User: The target is an aspartyl protease from an unclassified euryarchaeote, and the binder is a nanobody; residues are counted sequentially along each chain.
Target: MGIVHCNATLFSPDRSRSAAIELLVDTGSTLTWVPEEIATELGVRPSGIGEFQTGDGKTIHRPIGEAPLEVAGRRLTVPIAFARPEDARVLGVTAMEILTLVVDPVTRSLSATGRYLFLRLAA
Starting binder: EVQLQASGGGLVQAGGSLRLSCAASRSVLSRFISGWYRQAPGKQRELVASILSGGYTIYPDSVKGRFAISRDNAENTVYLQMNSLKPEDTAVYYCNTKRFLGRPFWGQGTQVTVSS
Both the structures and the changes in binding discussed here are computed: a structure prediction model scores the interface of each variant, and nothing has been measured. Trial 1 makes the edit G54P/L101Y, in CDR2 and CDR3. How does it compare with the parent, the starting design?

Advisor: It falls far behind in the prediction, so the parent stays. In the parent, G54 only grazes the target's E37 and L101 only grazes T40, so little direct contact is at stake. With both edits in, the model no longer settles on a way of docking. Proline stiffens a backbone, which may not suit the CDR2 loop, but the pair leaves open which edit does the harm.

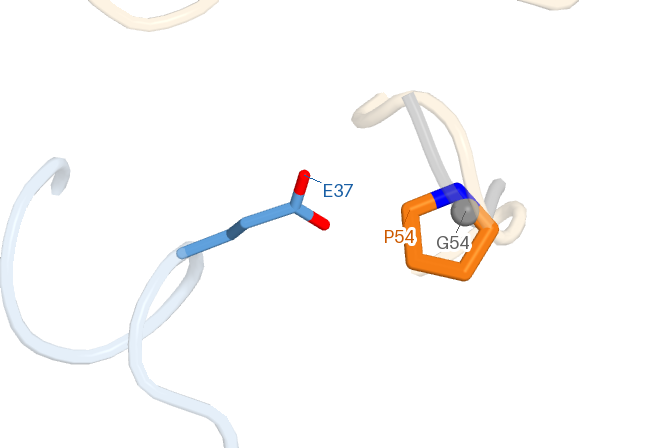
Close-up of G54P near the target's E37, with the old side chain in gray, the new one in orange and the target in blue. Here and below, any dashes link polar atoms that lie close in one sampled model; the description keeps to bonds found in a majority of the models.

User: Trial 2 is I33T/Y56F on the same parent. What do those two residues do, and what happens?

Advisor: The edit is predicted to be very harmful, and it is dropped. I33, in CDR1, rests its greasy side chain against E37 and E41 on a target helix. Y56, in CDR2, lies against I21, P35 and I38 and hydrogen-bonds to R89. The variant has no dependable pose, so no new contacts can be read. T33 is smaller and more polar than isoleucine, which may weaken the greasy contact, but the pair cannot say whether that or the change at 56 matters more.

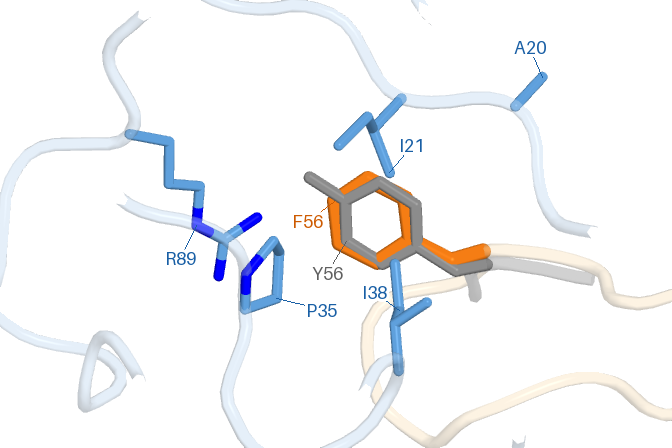
Close-up of Y56F with the target's A20, I21, P35, I38 and R89.

User: Trial 3 combines G54K with I58D, both in CDR2. Does the parent hold?

Advisor: It does, since this variant ranks far lower. I58 packs against the target's E41 and L42, while G54 merely brushes E37. After the edit the model finds no placement it trusts. A likely contributor is D58, which swaps a greasy side chain for a negative charge close to the negative E41. K54 arrives at the same time, though, so the blame cannot be assigned.

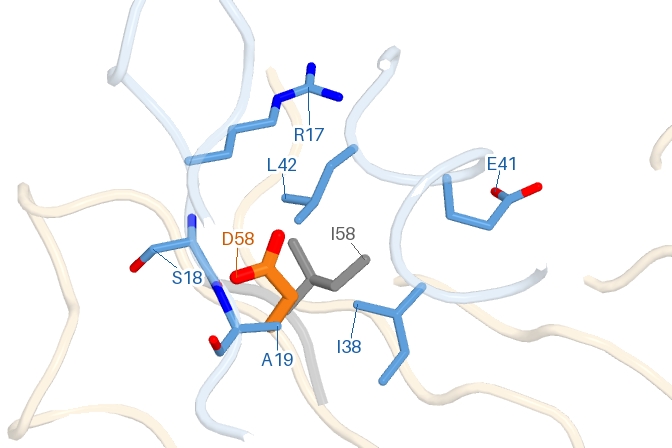
Close-up of I58D, laid onto the earlier design's pose, with the target's R17, S18, A19, I38, E41 and L42.

User: Trial 4 is a single edit, F100Y in CDR3. What does the added hydroxyl do?

Advisor: Almost nothing to the ranking: the variant is level with the parent, which is kept. F100 packs on the target's E36, E37 and T40. Y100 keeps all three contacts and adds hydrogen bonds to E36 and T40. Perhaps those bonds bring no net gain because the hydroxyl must give up similar bonds to water.

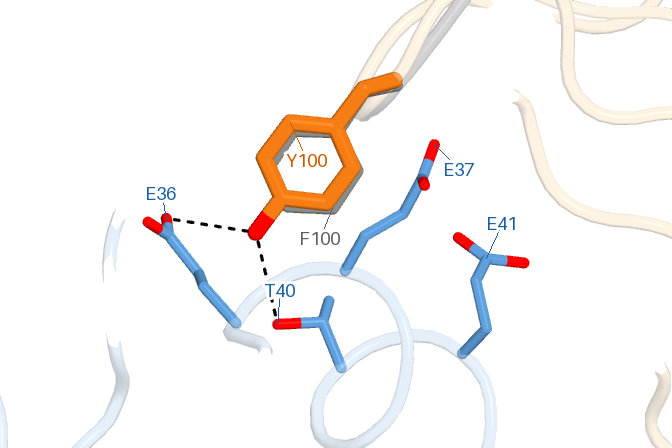
Close-up of F100Y with the target's E36, E37, T40 and E41.

User: Trial 5 puts L52I/G54Q into CDR2. How does the parent compare?

Advisor: The parent is better, by a clear but not drastic margin. L52 packs on E37, I38 and E41 of the target helix; I52 keeps the first two and loses E41. Q54 makes only glancing contact with E37, P85 and R89, so the longer side chain gains little. The lost contact at 52 and the added bulk at 54 are both possible causes, and this pair doesn't separate them.

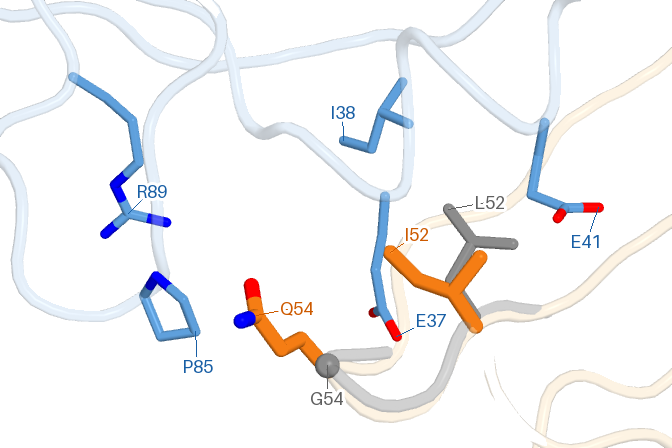
Close-up of L52I/G54Q with the target's E37, I38, E41, P85 and R89.

User: Trial 6 returns to CDR3 with F100N. What becomes of the contacts with E36, E37 and T40?

Advisor: They can't be traced, because the predicted complex loses its definition, and the variant drops far behind the parent. This is a single edit, so the loss belongs to position 100. Asparagine is smaller than phenylalanine, polar and not aromatic. Since tyrosine is tolerated here, the missing aromatic ring is the likeliest reason.

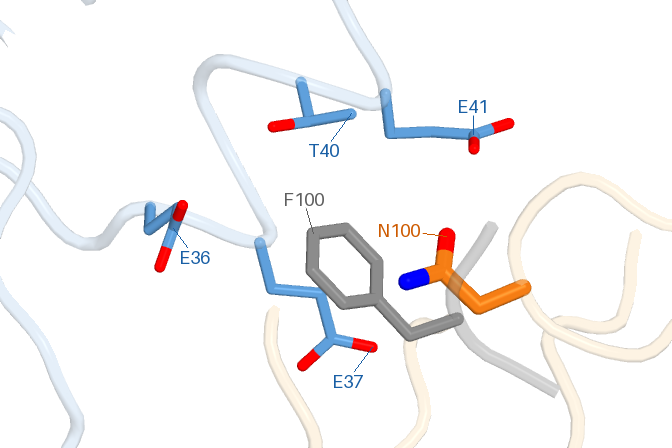
Close-up of F100N with the target's E36, E37, T40 and E41.

User: Trial 7 is L52T alone, with G54 left as it is. What does the shorter, more polar side chain do?

Advisor: It comes out ahead in the prediction, so T52 is carried forward and this variant becomes the parent. The contacts don't explain why: L52 touches E37, I38 and E41, whereas T52 packs only on E37. The result is a caution that a longer list of contacts need not mean a better predicted interface.

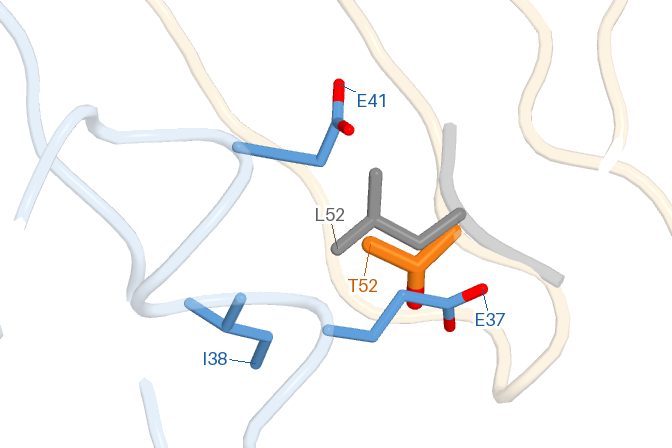
Close-up of L52T with the target's E37, I38 and E41.

User: On that new parent, trial 8 makes Y59L in CDR2. Y59 pairs backbone to backbone with the target's S18. Does that survive?

Advisor: The hydrogen bond survives, yet the edit is predicted to be severely harmful and is rejected. Backbone pairing with S18, on a target strand, is the same before and after, so the cost must come from something else. The obvious difference is that leucine has no aromatic ring, which suggests the ring matters here, though the listed contacts don't show how.

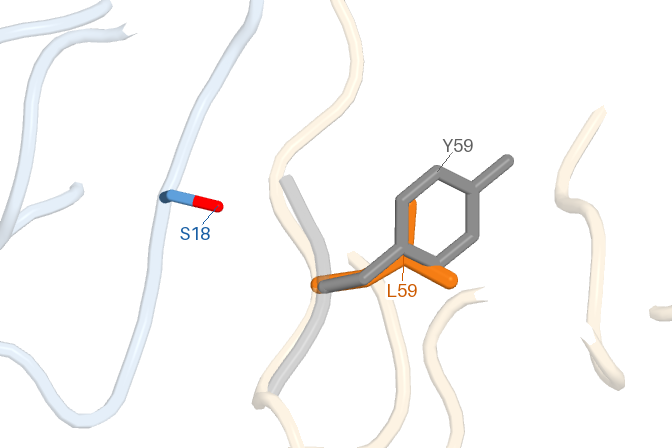
Close-up of Y59L beside the target's S18.

User: Trial 9 is T57M, also in CDR2. What does T57 touch, and does a larger greasy side chain change the ranking?

Advisor: The edit is predicted to be harmless: the variant ties with the parent, which remains in place. T57 comes only lightly near S18, A19 and A20 of the target strand, and M57 does the same. A side chain that hardly meets the target probably has little to gain or lose from added length.

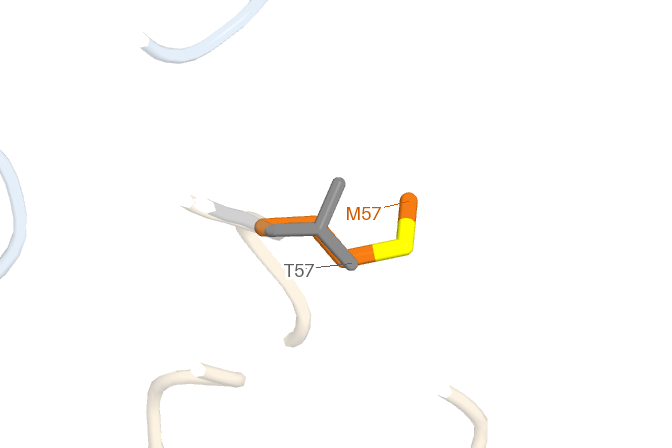
Close-up of T57M, where no target residue is close enough to be drawn.

User: Trial 10 is I33P, which changes CDR1 by itself. What happens to the contact with E37 and E41?

Advisor: No reliable contact remains to describe, and the variant ranks far below the parent. I33 packs on both glutamates, and here its replacement alone is enough to undo the predicted docking. Proline is greasy too, so lost greasiness is a poor explanation; its smaller, rigid ring may fit badly in this loop.

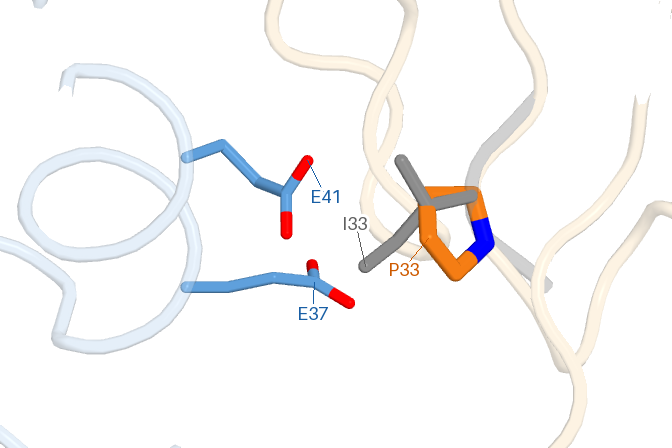
Close-up of I33P, laid onto the earlier design's pose, with the target's E37 and E41.

User: Trial 11 is T52L/Y56S. It puts leucine back at 52 and shortens the side chain at 56. Where does that land?

Advisor: Ahead of the parent, so both edits are kept. L52 again packs on E37, I38 and E41. Y56 had been lying against I21, P35 and I38, and S56 keeps only I38. The pair does not divide the credit within this trial, but the resulting design differs from the starting one only by Y56S and ranks above it. With leucine at 52, then, serine is predicted to beat tyrosine at 56. The contacts don't say why; less bulk may simply fit better.

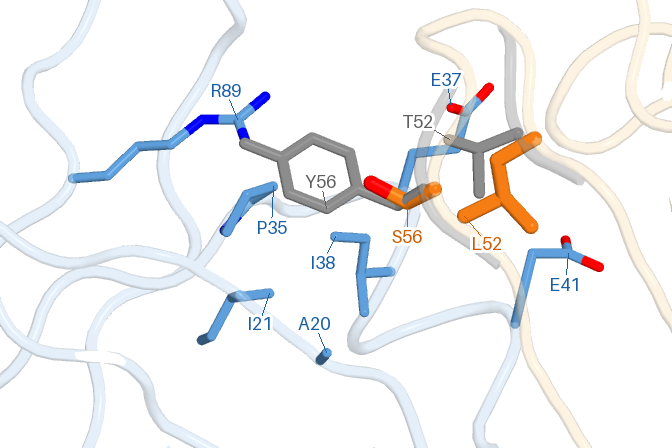
Close-up of T52L/Y56S with the target's A20, I21, P35, E37, I38, E41 and R89.

User: Trial 12 tests L52A/G54R on this parent. What does an arginine at 54 meet?

Advisor: It meets a charge like its own, the target's R89, and the variant ranks below the parent. Repulsion between the two arginines is a reasonable suspect. A52 also cuts the packing back from E37, I38 and E41 to E37 alone, but T52 had the same reduced contact and still did well against the starting design. The share of each edit stays unknown.

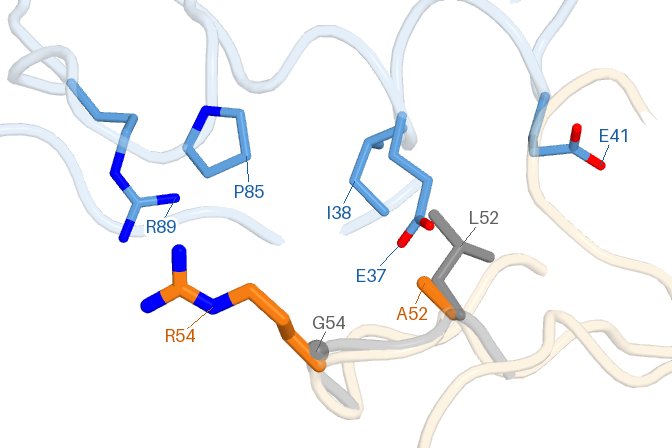
Close-up of L52A/G54R with the target's E37, I38, E41, P85 and R89.

User: Trial 13 is S53L, in CDR2. S53 hydrogen-bonds to E37 through both its backbone and its side chain. What does leucine keep?

Advisor: Only the backbone bond, and the variant is far behind in the prediction. L53 does pack on E37, but that doesn't make up the difference. Leucine can't replace the side chain's hydrogen bond, and it sets a bulky greasy group against a charged residue, so either could be the reason. S53 stays.

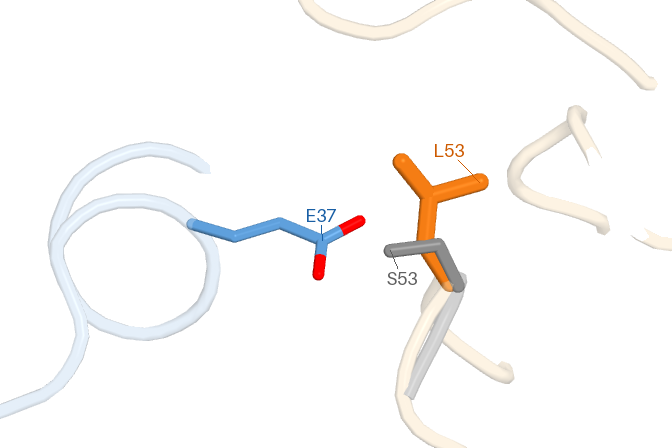
Close-up of S53L with the target's E37.

User: Trial 14 is S53F/F100W, with larger aromatic side chains in CDR2 and CDR3. Does the extra size help?

Advisor: No; the prediction turns strongly against it, and the parent is retained. S53 gives up its side-chain hydrogen bond to E37, and F100 gives way to a larger ring where it had packed on E36, E37 and T40. The model offers no believable complex for the pair. Too much bulk is a fair guess, with F53 a likely contributor given how L53 fared, but tryptophan at 100 is never judged separately.

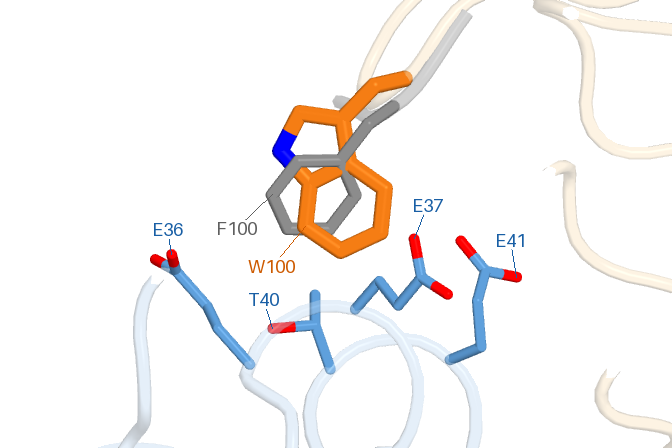
Close-up of F100W with the target's E36, E37, T40 and E41.

User: Trial 15 is I33K/Y59H. A lysine at 33 would face E37 and E41. Does the opposite charge pay off?

Advisor: Not in this prediction: the variant ranks far lower, without a pose to rely on. Lysine should attract the glutamates, so charge alone doesn't account for the result. The edit does remove I33's greasy packing, and it also replaces Y59, whose backbone pairs with S18, with a smaller, more polar ring. Either change could be responsible.

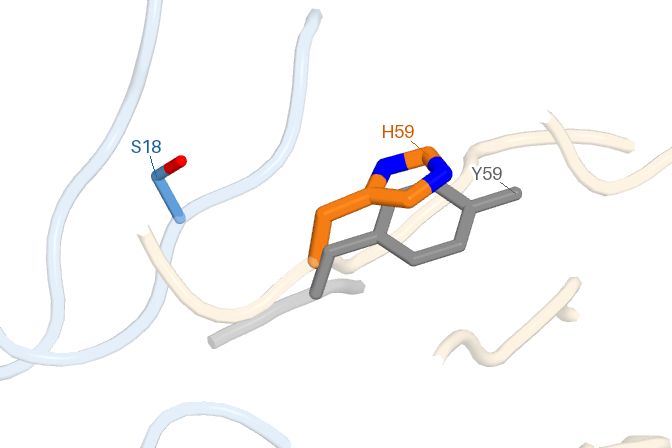
Close-up of Y59H beside the target's S18.

User: Trial 16 is I33Y/L52N, in CDR1 and CDR2. How does this one rank?

Advisor: Far below the parent, which is unchanged. I33 packs on E37 and E41, and L52 on E37, I38 and E41, so both edits strike the same stretch of helix. The docked arrangement is lost. Y33 is bulkier than isoleucine and N52 is more polar than leucine; either may spoil the fit, and the trial can't tell them apart.

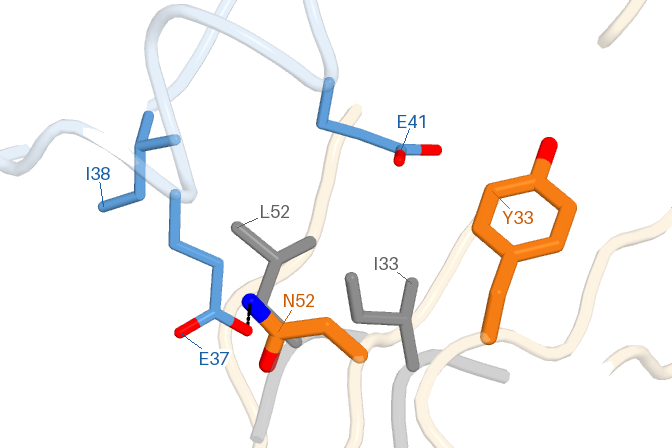
Close-up of I33Y/L52N with the target's E37, I38 and E41.

User: Trial 17 is T57N/Y59F, two neighbors in the CDR2 region. What changes?

Advisor: The ranking does, in the variant's favor, and both edits are carried into a new parent. The contacts hardly move: N57 still comes only lightly near S18, A19 and A20, and F59 keeps the backbone pairing with S18. F59 also keeps an aromatic ring, which fits the poor showing of L59. Nothing in the contacts explains the gain, and neither edit can claim it alone.

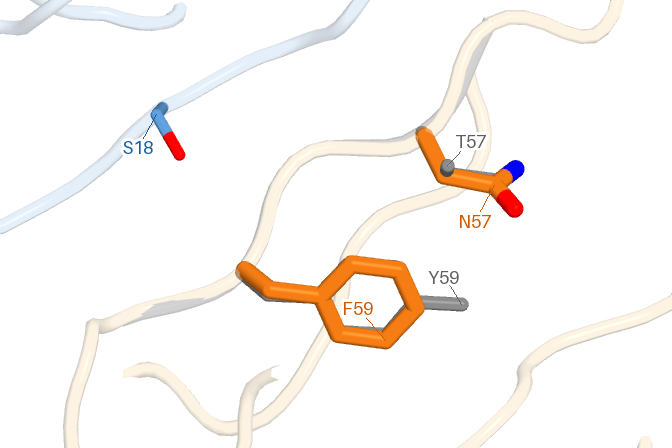
Close-up of T57N/Y59F beside the target's S18.

User: Trial 18 is S53A on that parent. It removes the serine's hydroxyl and little else. What follows?

Advisor: The variant comes out behind, plainly though not drastically, so S53 remains. A53 keeps the backbone hydrogen bond to E37 but loses the one made by the side chain. Because the two residues are close in size, that missing bond is the likeliest reason.

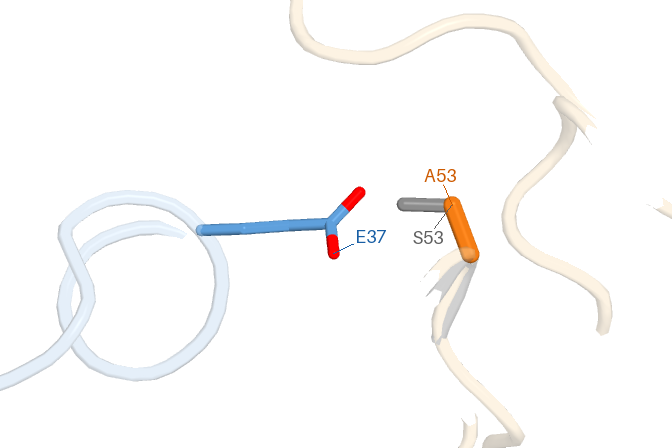
Close-up of S53A with the target's E37.

User: Which design stands as the best, and what does this target seem to want from a binder?

Advisor: The best is the parent from trial 17, which carries Y56S, T57N and Y59F relative to the start and is predicted to be far better than it.
Final binder: EVQLQASGGGLVQAGGSLRLSCAASRSVLSRFISGWYRQAPGKQRELVASILSGGSNIFPDSVKGRFAISRDNAENTVYLQMNSLKPEDTAVYYCNTKRFLGRPFWGQGTQVTVSS

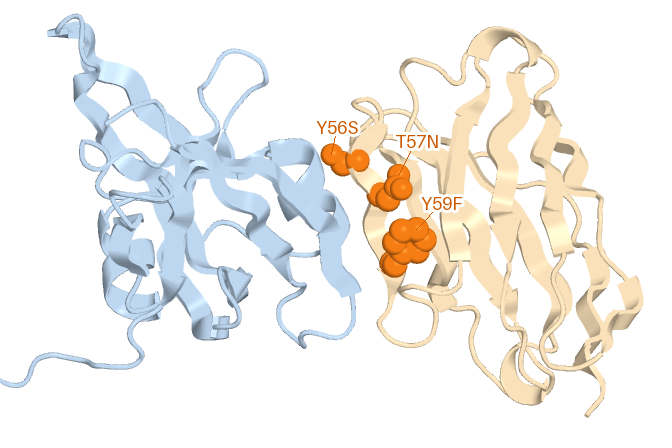
The whole final complex, with the target in pale blue, the binder in pale orange and the side chains that differ from the start as orange spheres.

The predictions favor a mostly greasy surface against the target's helix from E36 to L42, with a few well-placed polar groups. At 33, isoleucine packs on E37 and E41; proline fails alone, and threonine, lysine and tyrosine fail in pairs. At 100, an aromatic ring is favored: phenylalanine and tyrosine rank alike, asparagine fails, and tryptophan is unresolved. I58 packs on E41 and L42, and an acid there is best avoided, though aspartate was tried only alongside G54K.

Position 53 wants a small side chain that can hydrogen-bond to E37. Alanine costs something and leucine costs much more. Position 52 is less settled. Leucine is in the best design, yet threonine beat it in the starting background and was never tried beside S56.

Along the strand from R17 to A20, position 59 seems to want an aromatic ring as well as its backbone bond to S18. Position 57 is forgiving, and serine is favored over tyrosine at 56 when leucine is at 52. Glycine at 54 is the safe choice, since every replacement came in a losing pair, and a positive charge there risks meeting R89.

Some contacts were never varied: K98's salt bridge with E41, K64's hydrogen bond to S18, D61's backbone pairing with S16 and L47's packing on R17. They look worth keeping, but their value is untested even in the predictions.